# Interface mutations in a minibinder against bacterial ATPase P

The target was ATPase P from bacteria, and the sequence used may represent a single domain of the protein.

Target sequence: MLKLEIPGRSDILLKGIVFDMNGTLTVDGELAAKDRELLMLLAGKLEVYVLTADTFGTAATMFAGLPLEICRLKGQTGFLEKKKFIDSRDSSSLAAVGNGYNDHLMLQSAALGICVLGEEGAHPLTITHADLIVPSTGAALELFLHPLRLVAGLRR

Starting binder, 92 residues: GRISRERRRELKERRRELFREIGRILYKADYEDEEIDEEMLKEFLELVEEFEDEAFIDLAEAIKVPDKDEEDKERLEELMAELRSVVAELRQ

The two are predicted to dock like this:
């Protein structure tokens, strides 16, 4: 668990993080080796979930050996399923990380929404629903490994 | 406004019907080869019925109807044209 003591607002107790795969954890369908290492460290501290339609069947290989859960979406966009994943759990204990149009409801539902405005871009609705915006996959992962960065971005 | 209360009520009801009809096509397209889950379809329709007009139109434009479903593509085009007309009139 990760406790965030944020001046000017309620404390957040995170049990897990939900990531969209394409455009968020990957760039051009690839997970960088550095980001893979950061994911390994993060999964030692929090529950990590990766949501993907996995149209090309590559997720299992890509995340092989990482102690995280891959959740296959039935819909091609999966926006309802992403939102339901958060809502069916203790949403107050989950962070969500995304970039695309189909992530905006998931970010809105989570206790903490992070938008990756990286090389594949981000949709304006997802930016609008985010609590913080970061420039890369690595920056998103490091936020949770360096909690004072989260506090600095969220404090009032 | 510029339209009567009775006309506004008719347009709002038609908009709700259009959201549902379009929503069914969008659901089918997004879940392409999956068996229809009636409970999930119900939840999908309830969610999209609460969308602002612009958000719903954006969703409809984001979901691609498969080329093999030509009848759905034609029907969607007709329904979207009517929806835009209804939304435009409601804003008068």
């Amino acid at each position: 668990m990760l406790k965030l003591e944020i001046p000017g607002r309620s404390d957040i107790l995170l049990k897990g993080i939900v990531f969209d795969m394409n455009g968020t954890l990957t760039v051009d369908g690839e997970l960088a080796a550095k980001d893979r290492e950061l994911l390994m460290l993060l999964a030692g501290k929090l529950e990590v979930y990766v949501l993907t339609a996995d149209t090309f069947g590559t997720a299992a290989t890509m995340f092989a050996g990482l102690p995280l859960e891959i959740c296959r979406l039935k819909g091609q966009t999966g926006f309802l399923e992403k939102k339901k994943f958060i809502d069916s759990r203790d949403s107050s204990s989950l962070a969500a990380v995304g970039n695309g149009y189909n992530d905006h409801l998931m970010l809105q539902s989570a206790a903490l929404g992070i938008c990756v405005l990286g090389e594949e871009g981000a949709h304006p609705l997802t930016i609008t629903h985010a609590d913080l915006i970061v420039p890369s996959t690595g920056a998103a992962l490091e936020l949770f490994l360096h909690p004072l960065r989260l506090v600095a971005g969220l404090r009032r | 406004g510029r339209i009567s209360r009775e006309r506004r009520r008719e347009l709002k009801e038609r908009r709700r019907e259009l959201f549902r009809e379009i929503g069914r096509i969008l659901y089918k397209a997004d879940y392409e080869d999956e068996e229809i889950d009636e409970e999930m379809l119900k939840e999908f329709l309830e969610l999209v019925e609460e969308f602002e007009d612009e958000a719903f139109i954006d969703l409809a434009e984001a979901i691609k109807v498969p080329d093999k479903d030509e009848e759905d593509k034609e029907r969607l085009e007709e329904l979207m044209a009517e929806l835009r007309s209804v939304v435009a009139e409601l804003r008068q």

The site on the target comprised a loop from K74 to G78, the following helix bearing F79, L80, E81, K83 and K84, and a second helical stretch bearing Y101, N102, H104 and L105, with H123 and L125 nearby. The binder approached it with the end of helix 1, the next loop, and helices 2 and 3.

All structures, and all effects of mutations on binding, were computed rather than measured. Each variant was made from, and compared with, the best design up to that point, called the template. Mutations always refer to the binder.

## 1. D30N+M40K

D30, at the end of binder helix 1, lay against target G75 and T77 and hydrogen-bonded to Q76 and T77, while M40 in helix 2 rested on target L80 and E81. Predicted affinity fell, and the starting design remained the template.

The variant could not be placed reliably on the target. Asparagine may have been a poorer partner than aspartate for the loop's backbone, and lysine may have brought an unfavorable charge beside L80, but the two effects could not be separated.

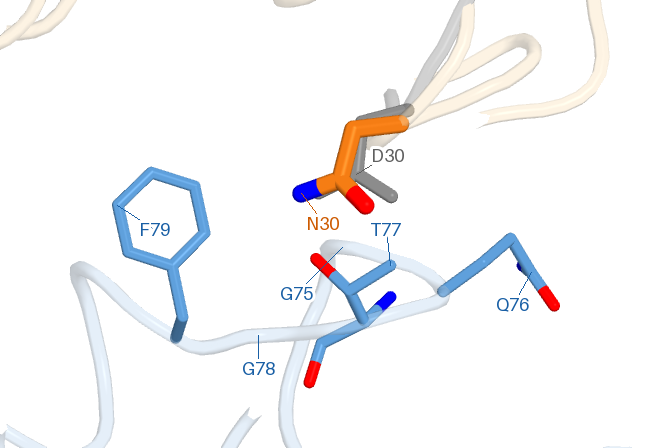
D30N overlaid on the template's pose, with the old side chain in gray, the new one in orange, and target G75, Q76, T77, G78 and F79 in blue. The close-ups each come from a single predicted structure, whose polar contacts are dashed; a bond that most other predictions lack is treated as absent in the text.

## 2. F51L+L59E

F51, in a binder loop, only grazed target F79, Y101 and L105, whereas L59 in helix 3 packed against F79 and Y101. The modelled interaction got weaker, and neither mutation was kept.

No dependable model of the complex emerged. Glutamate is costly to bury against aromatic rings, which makes L59E a plausible cause, although the smaller side chain at position 51 may have contributed.

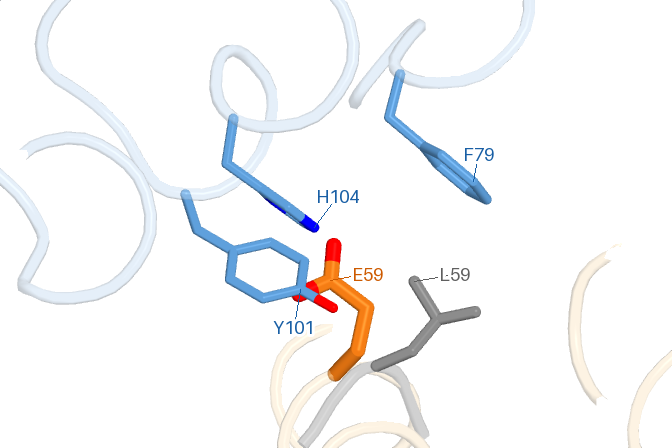
L59E superimposed on the template's pose, beside target F79, Y101 and H104.

## 3. F44V+A62I

F44 in binder helix 2 sat against target F79 and L80, and A62 in helix 3 made marginal contact with target Y101. Together the mutations lowered predicted affinity, so the template stood.

The binding geometry was left uncertain. Valine may have been too short to reach the hydrophobic patch, or the β-branched isoleucine may have fitted poorly near Y101.

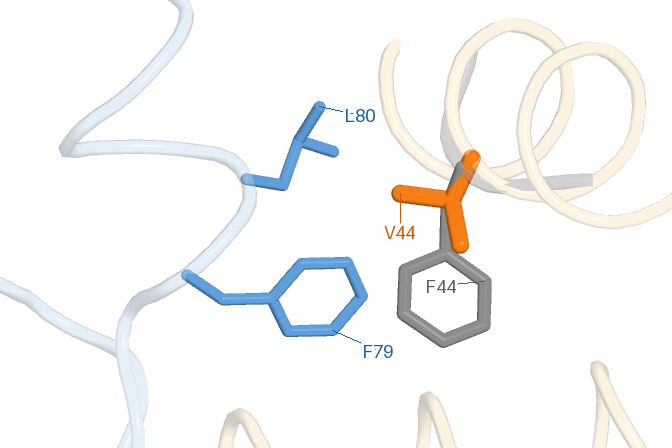
F44V placed on the template's pose, with target F79 and L80.

## 4. Y31I

Y31, in the loop after binder helix 1, lay along target K74, G75 and E81 and formed a hydrogen bond to E81. With isoleucine there, predicted affinity fell and the variant was set aside.

Its position on the target was not well defined. Isoleucine has neither a flat ring to lay against the loop nor a hydroxyl to offer E81, suggesting that hydrophobicity alone was insufficient here.

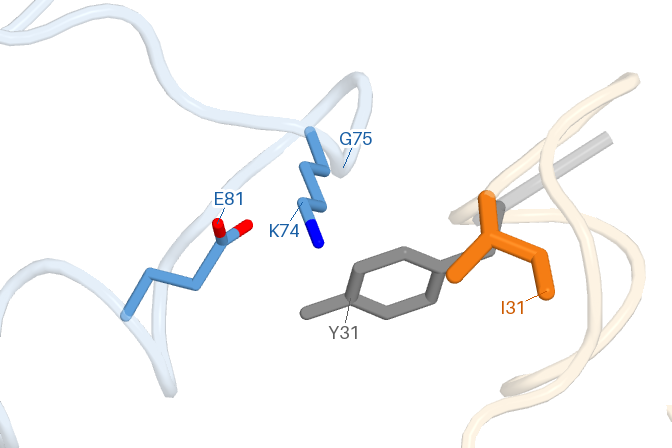
Y31I overlaid on the template's pose, near target K74, G75 and E81.

## 5. A62Q

The methyl group of binder A62 scarcely reached target Y101. Replacing the alanine with glutamine made the modelled interaction much stronger, and this variant became the template.

Q62 packed against target T77 and hydrogen-bonded to N102. Elsewhere, binder D30 gained packing with target Q76, and binder V48 and F51 settled against target F79. Glutamine probably had the length to span a gap between the target's loop and its second helical stretch, with an amide suited to the polar N102.

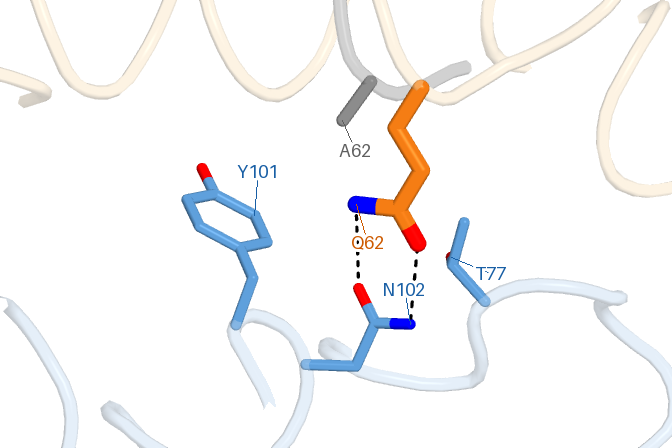
A62Q with target T77, Y101 and N102.

## 6. Y31I+F44W

This variant altered binder Y31, which contacted target K74, G75 and E81, and binder F44, which contacted F79 and L80. Predicted affinity dropped, leaving the A62Q design as the template.

I31 made no consistent contact, while W44 still met F79 and L80. Binder E32 and K64 picked up contacts with target Q76, as did M40 with K84, but D30 lost its packing against G75 and Q76, and F51 against F79. In view of variant 4, losing the tyrosine likely contributed; the effect of tryptophan alone remained unknown.

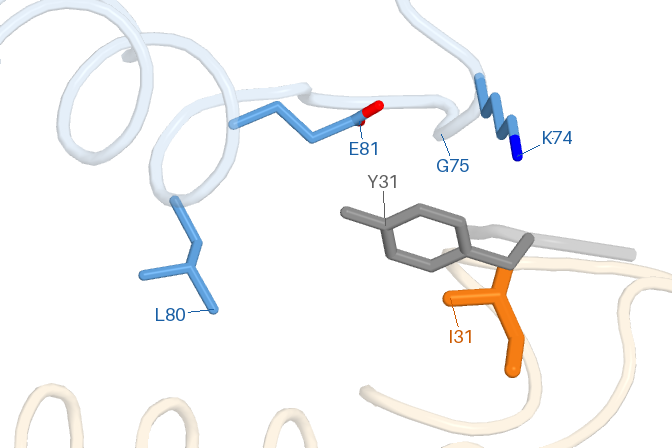
Y31I beside target K74, G75, L80 and E81.

## 7. V48L

V48 in binder helix 2 packed against target F79. Leucine weakened the modelled interaction and was not adopted.

Although larger, L48 only brushed F79. Binder F51 also lost its packing with F79, binder D58 lost its packing with target Y101, and Q62 shifted from target T77 to Y101. The longer side chain may have disturbed the fit of its neighbors.

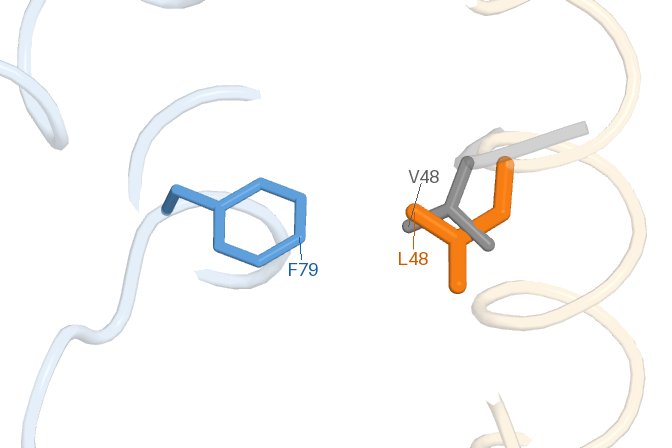
V48L next to target F79.

## 8. E35P

E35 lay in a binder loop and had no persistent contact with the target. Predicted affinity was essentially unchanged, and the template was retained.

P35 likewise stayed clear of the target, although binder Q62 exchanged packing with target T77 for Y101. The loop apparently tolerated both the loss of a charge and the restricted backbone of proline.

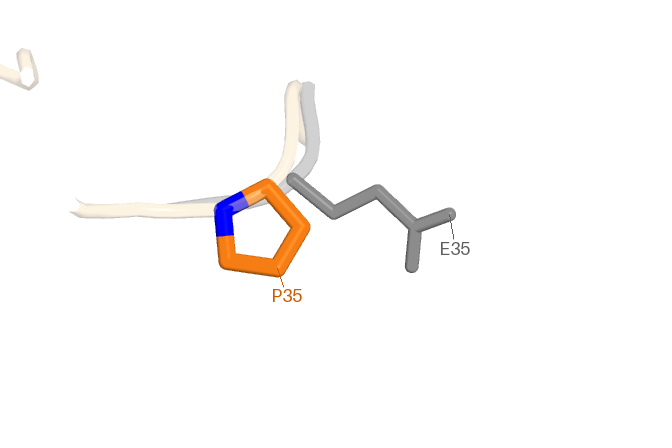
E35P, with no target residue near enough to be drawn.

## 9. E34L+Q62T

Binder loop residue E34 rested against target K74, while Q62 touched target T77 and hydrogen-bonded to N102. Predicted affinity fell sharply, and both mutations were discarded.

Contacts for the new residues could not be assigned with confidence. Threonine was probably too short to replace the glutamine's link to N102, and leucine removed a negative charge beside K74. Either or both could have been responsible.

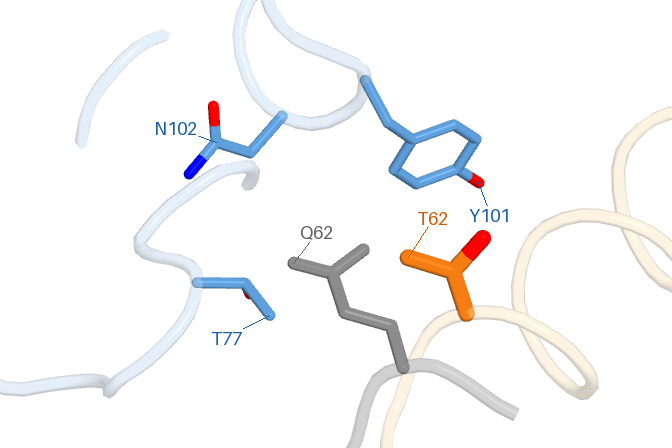
Q62T with target T77, Y101 and N102.

## 10. L47I+S85E

L47 in binder helix 2 contacted target F79, K83 and L105, whereas S85 in helix 4 made no lasting contact. Predicted affinity rose, and both mutations joined A62Q in the template.

I47 packed against target L80 and K83, E85 remained off the interface, and binder D30 lost its packing with Q76. Isoleucine may have fitted the target helix better, or glutamate, which favors helices more than serine does, may have stabilized the binder. Neither was tested alone.

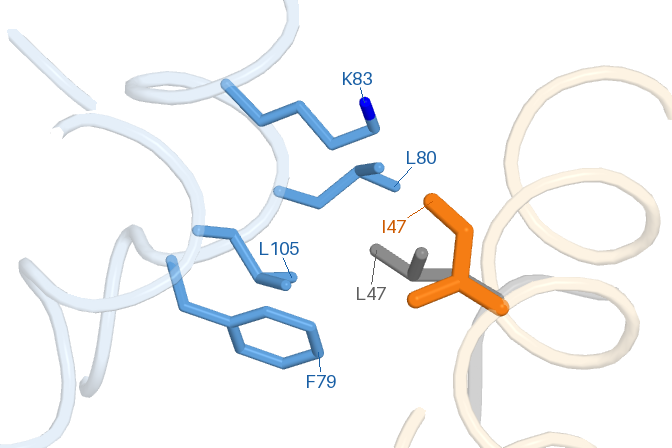
L47I among target F79, L80, K83 and L105.

## 11. V48F+F51L

Binder V48 and F51 both lay against target F79, and F51 also reached L105. The modelled interaction became much weaker, so the template did not change.

No convincing bound arrangement was obtained. Crowding by phenylalanine at position 48 would agree with the result for V48L. However, F51L had also been part of the weaker variant 2, so loss of that ring may have mattered too.

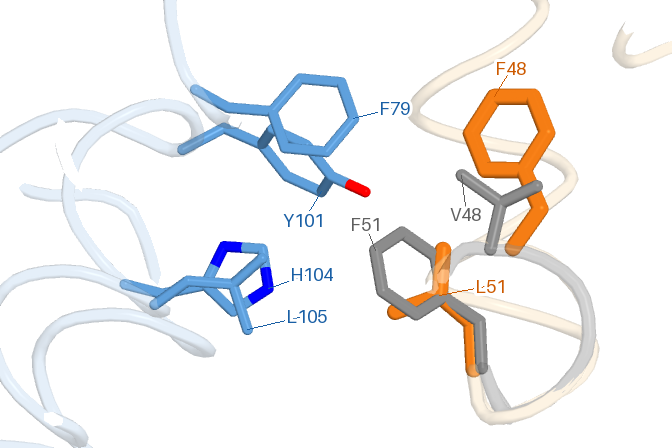
V48F and F51L superimposed on the template's pose, with target F79, Y101, H104 and L105.

## 12. Y31R

In the template, binder Y31 still packed against target K74, G75 and E81. Arginine caused a large fall in predicted affinity and was rejected.

The complex could not be modelled with confidence. Arginine could in principle pair with E81, but it would also place a positive charge near K74. Taken with Y31I, the result suggested that this surface preferred the aromatic ring of tyrosine.

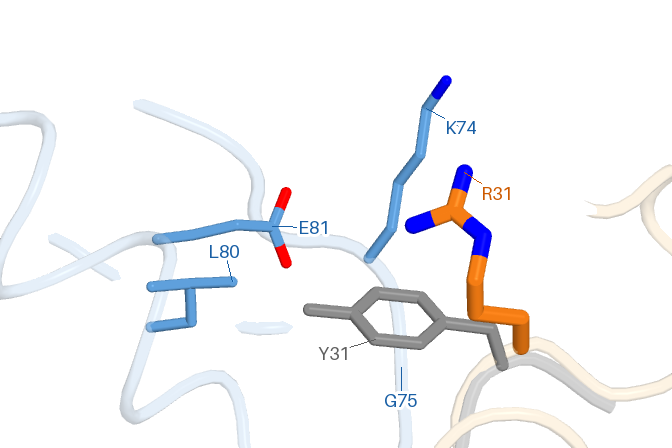
Y31R placed on the template's pose, beside target K74, G75, L80 and E81.

## 13. I63A

I63, in the loop following binder helix 3, packed against target T77. Trimming it to alanine greatly weakened the modelled interaction, and isoleucine was kept.

The variant had no well-defined placement. I63 may have shielded the hydrogen bonds around T77 from water or supported the binder's own fold, and a methyl group would do little of either.

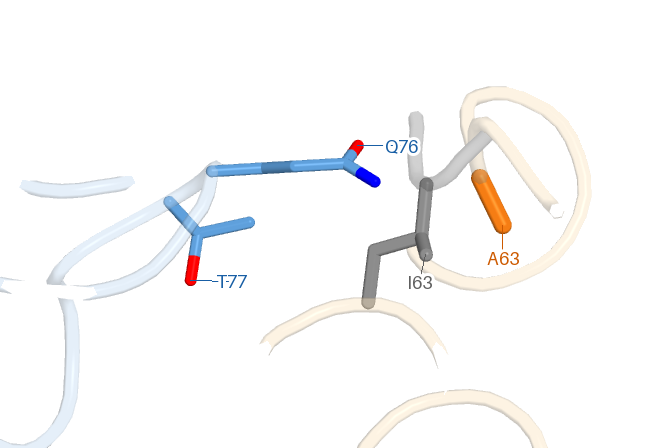
I63A overlaid on the template's pose, near target Q76 and T77.

## 14. F44Y

The ring of binder F44 lay on target F79 and L80. With tyrosine, predicted affinity rose, and the mutation was carried into the template.

Y44 touched the same residues, and no new hydrogen bond to the target appeared, so the contacts did not explain the gain. The hydroxyl may have suited a partly exposed position while the ring preserved the packing.

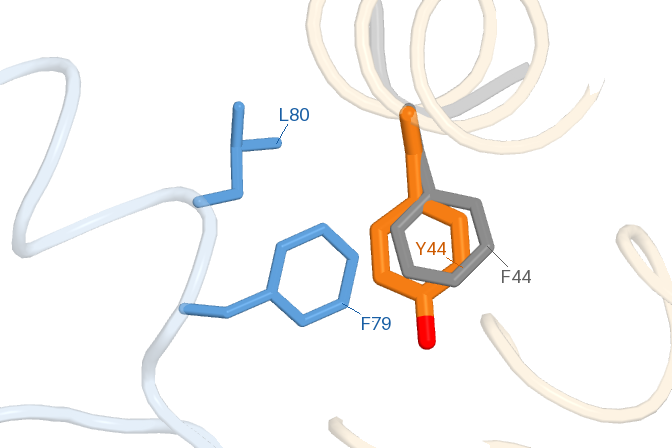
F44Y against target F79 and L80.

## 15. Q62V

Binder Q62 packed against target T77 and hydrogen-bonded to N102. The modelled interaction got weaker with valine, and glutamine stayed.

V62 contacted target Y101 instead of T77 and N102. This single mutation supported the idea that position 62 benefited from both reach and a polar tip, consistent with the earlier double mutants carrying isoleucine or threonine there.

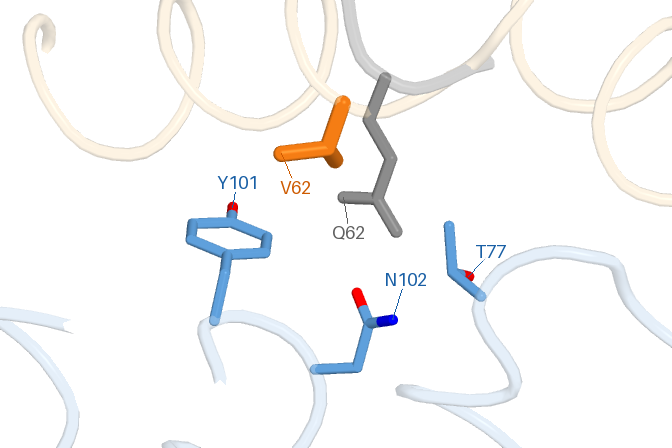
Q62V with target T77, Y101 and N102.

## 16. E43N+L59K

E43 in binder helix 2 formed a salt bridge with target K84, and binder L59 lay against target F79 and Y101. Predicted affinity fell steeply, and the template was left as it was.

No reliable binding mode was found. Asparagine cannot form the salt bridge, and lysine put a charge at an aromatic patch. Charges of both signs at position 59 had thus accompanied weaker predicted binding, though always alongside another mutation.

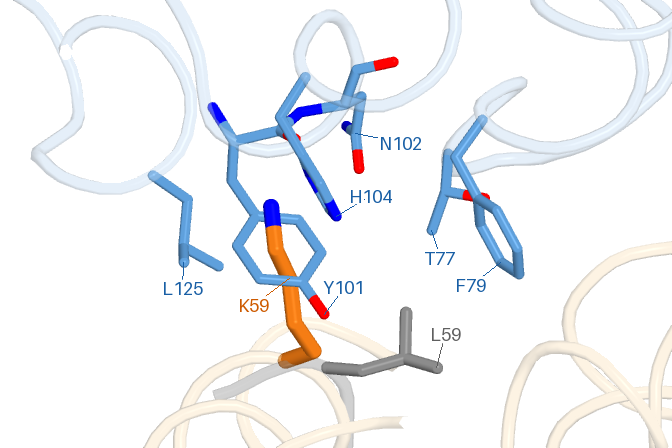
L59K superimposed on the template's pose, with target T77, F79, Y101, N102, H104 and L125.

## The best design and the preferences of the site

The best design was variant 14, carrying F44Y+L47I+A62Q+S85E. Its predicted affinity was far higher than that of the starting design, and its interface was modelled with confidence.

Final sequence: GRISRERRRELKERRRELFREIGRILYKADYEDEEIDEEMLKEYLEIVEEFEDEAFIDLAEQIKVPDKDEEDKERLEELMAELREVVAELRQ

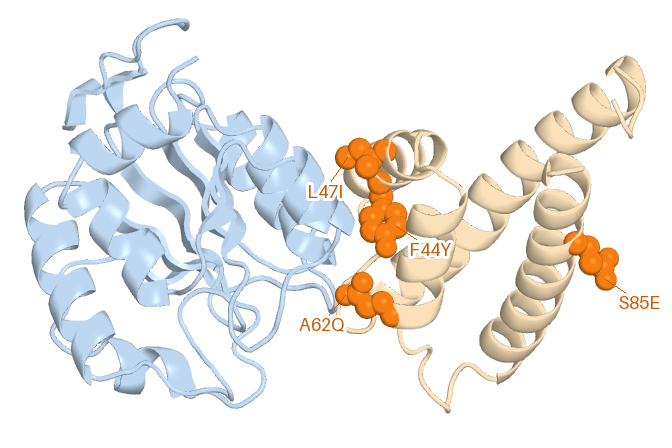
The final complex, with the target in pale blue, the binder in pale orange, and side chains that differ from the start as orange spheres.

Along the target's K74–G78 loop, the predictions favored hydrogen bonds flanked by close packing. Binder D30 bonded to target Q76 and T77, with further backbone hydrogen bonds linking binder A29 and K64 to Q76. Tyrosine was preferred to isoleucine or arginine at binder position 31, and isoleucine to alanine at 63. Glutamine at 62, reaching target T77 and N102, gave the largest predicted gain and outranked both alanine and valine.

Around target F79, L80 and Y101, the predictions favored uncharged side chains of well-matched size: tyrosine at binder position 44 and a compact valine at 48, together with M40, I47, F51 and L59, whose individual contributions were not isolated. At the edges, binder E34, E43 and D58 met target K74, K84 and H123, respectively. The models argued against enlarging residue 48, shortening 62 or 63, or removing the ring at 31, and, less certainly, against placing a charge at 40 or 59 or neutralizing the acidic residues at 30, 34 and 43.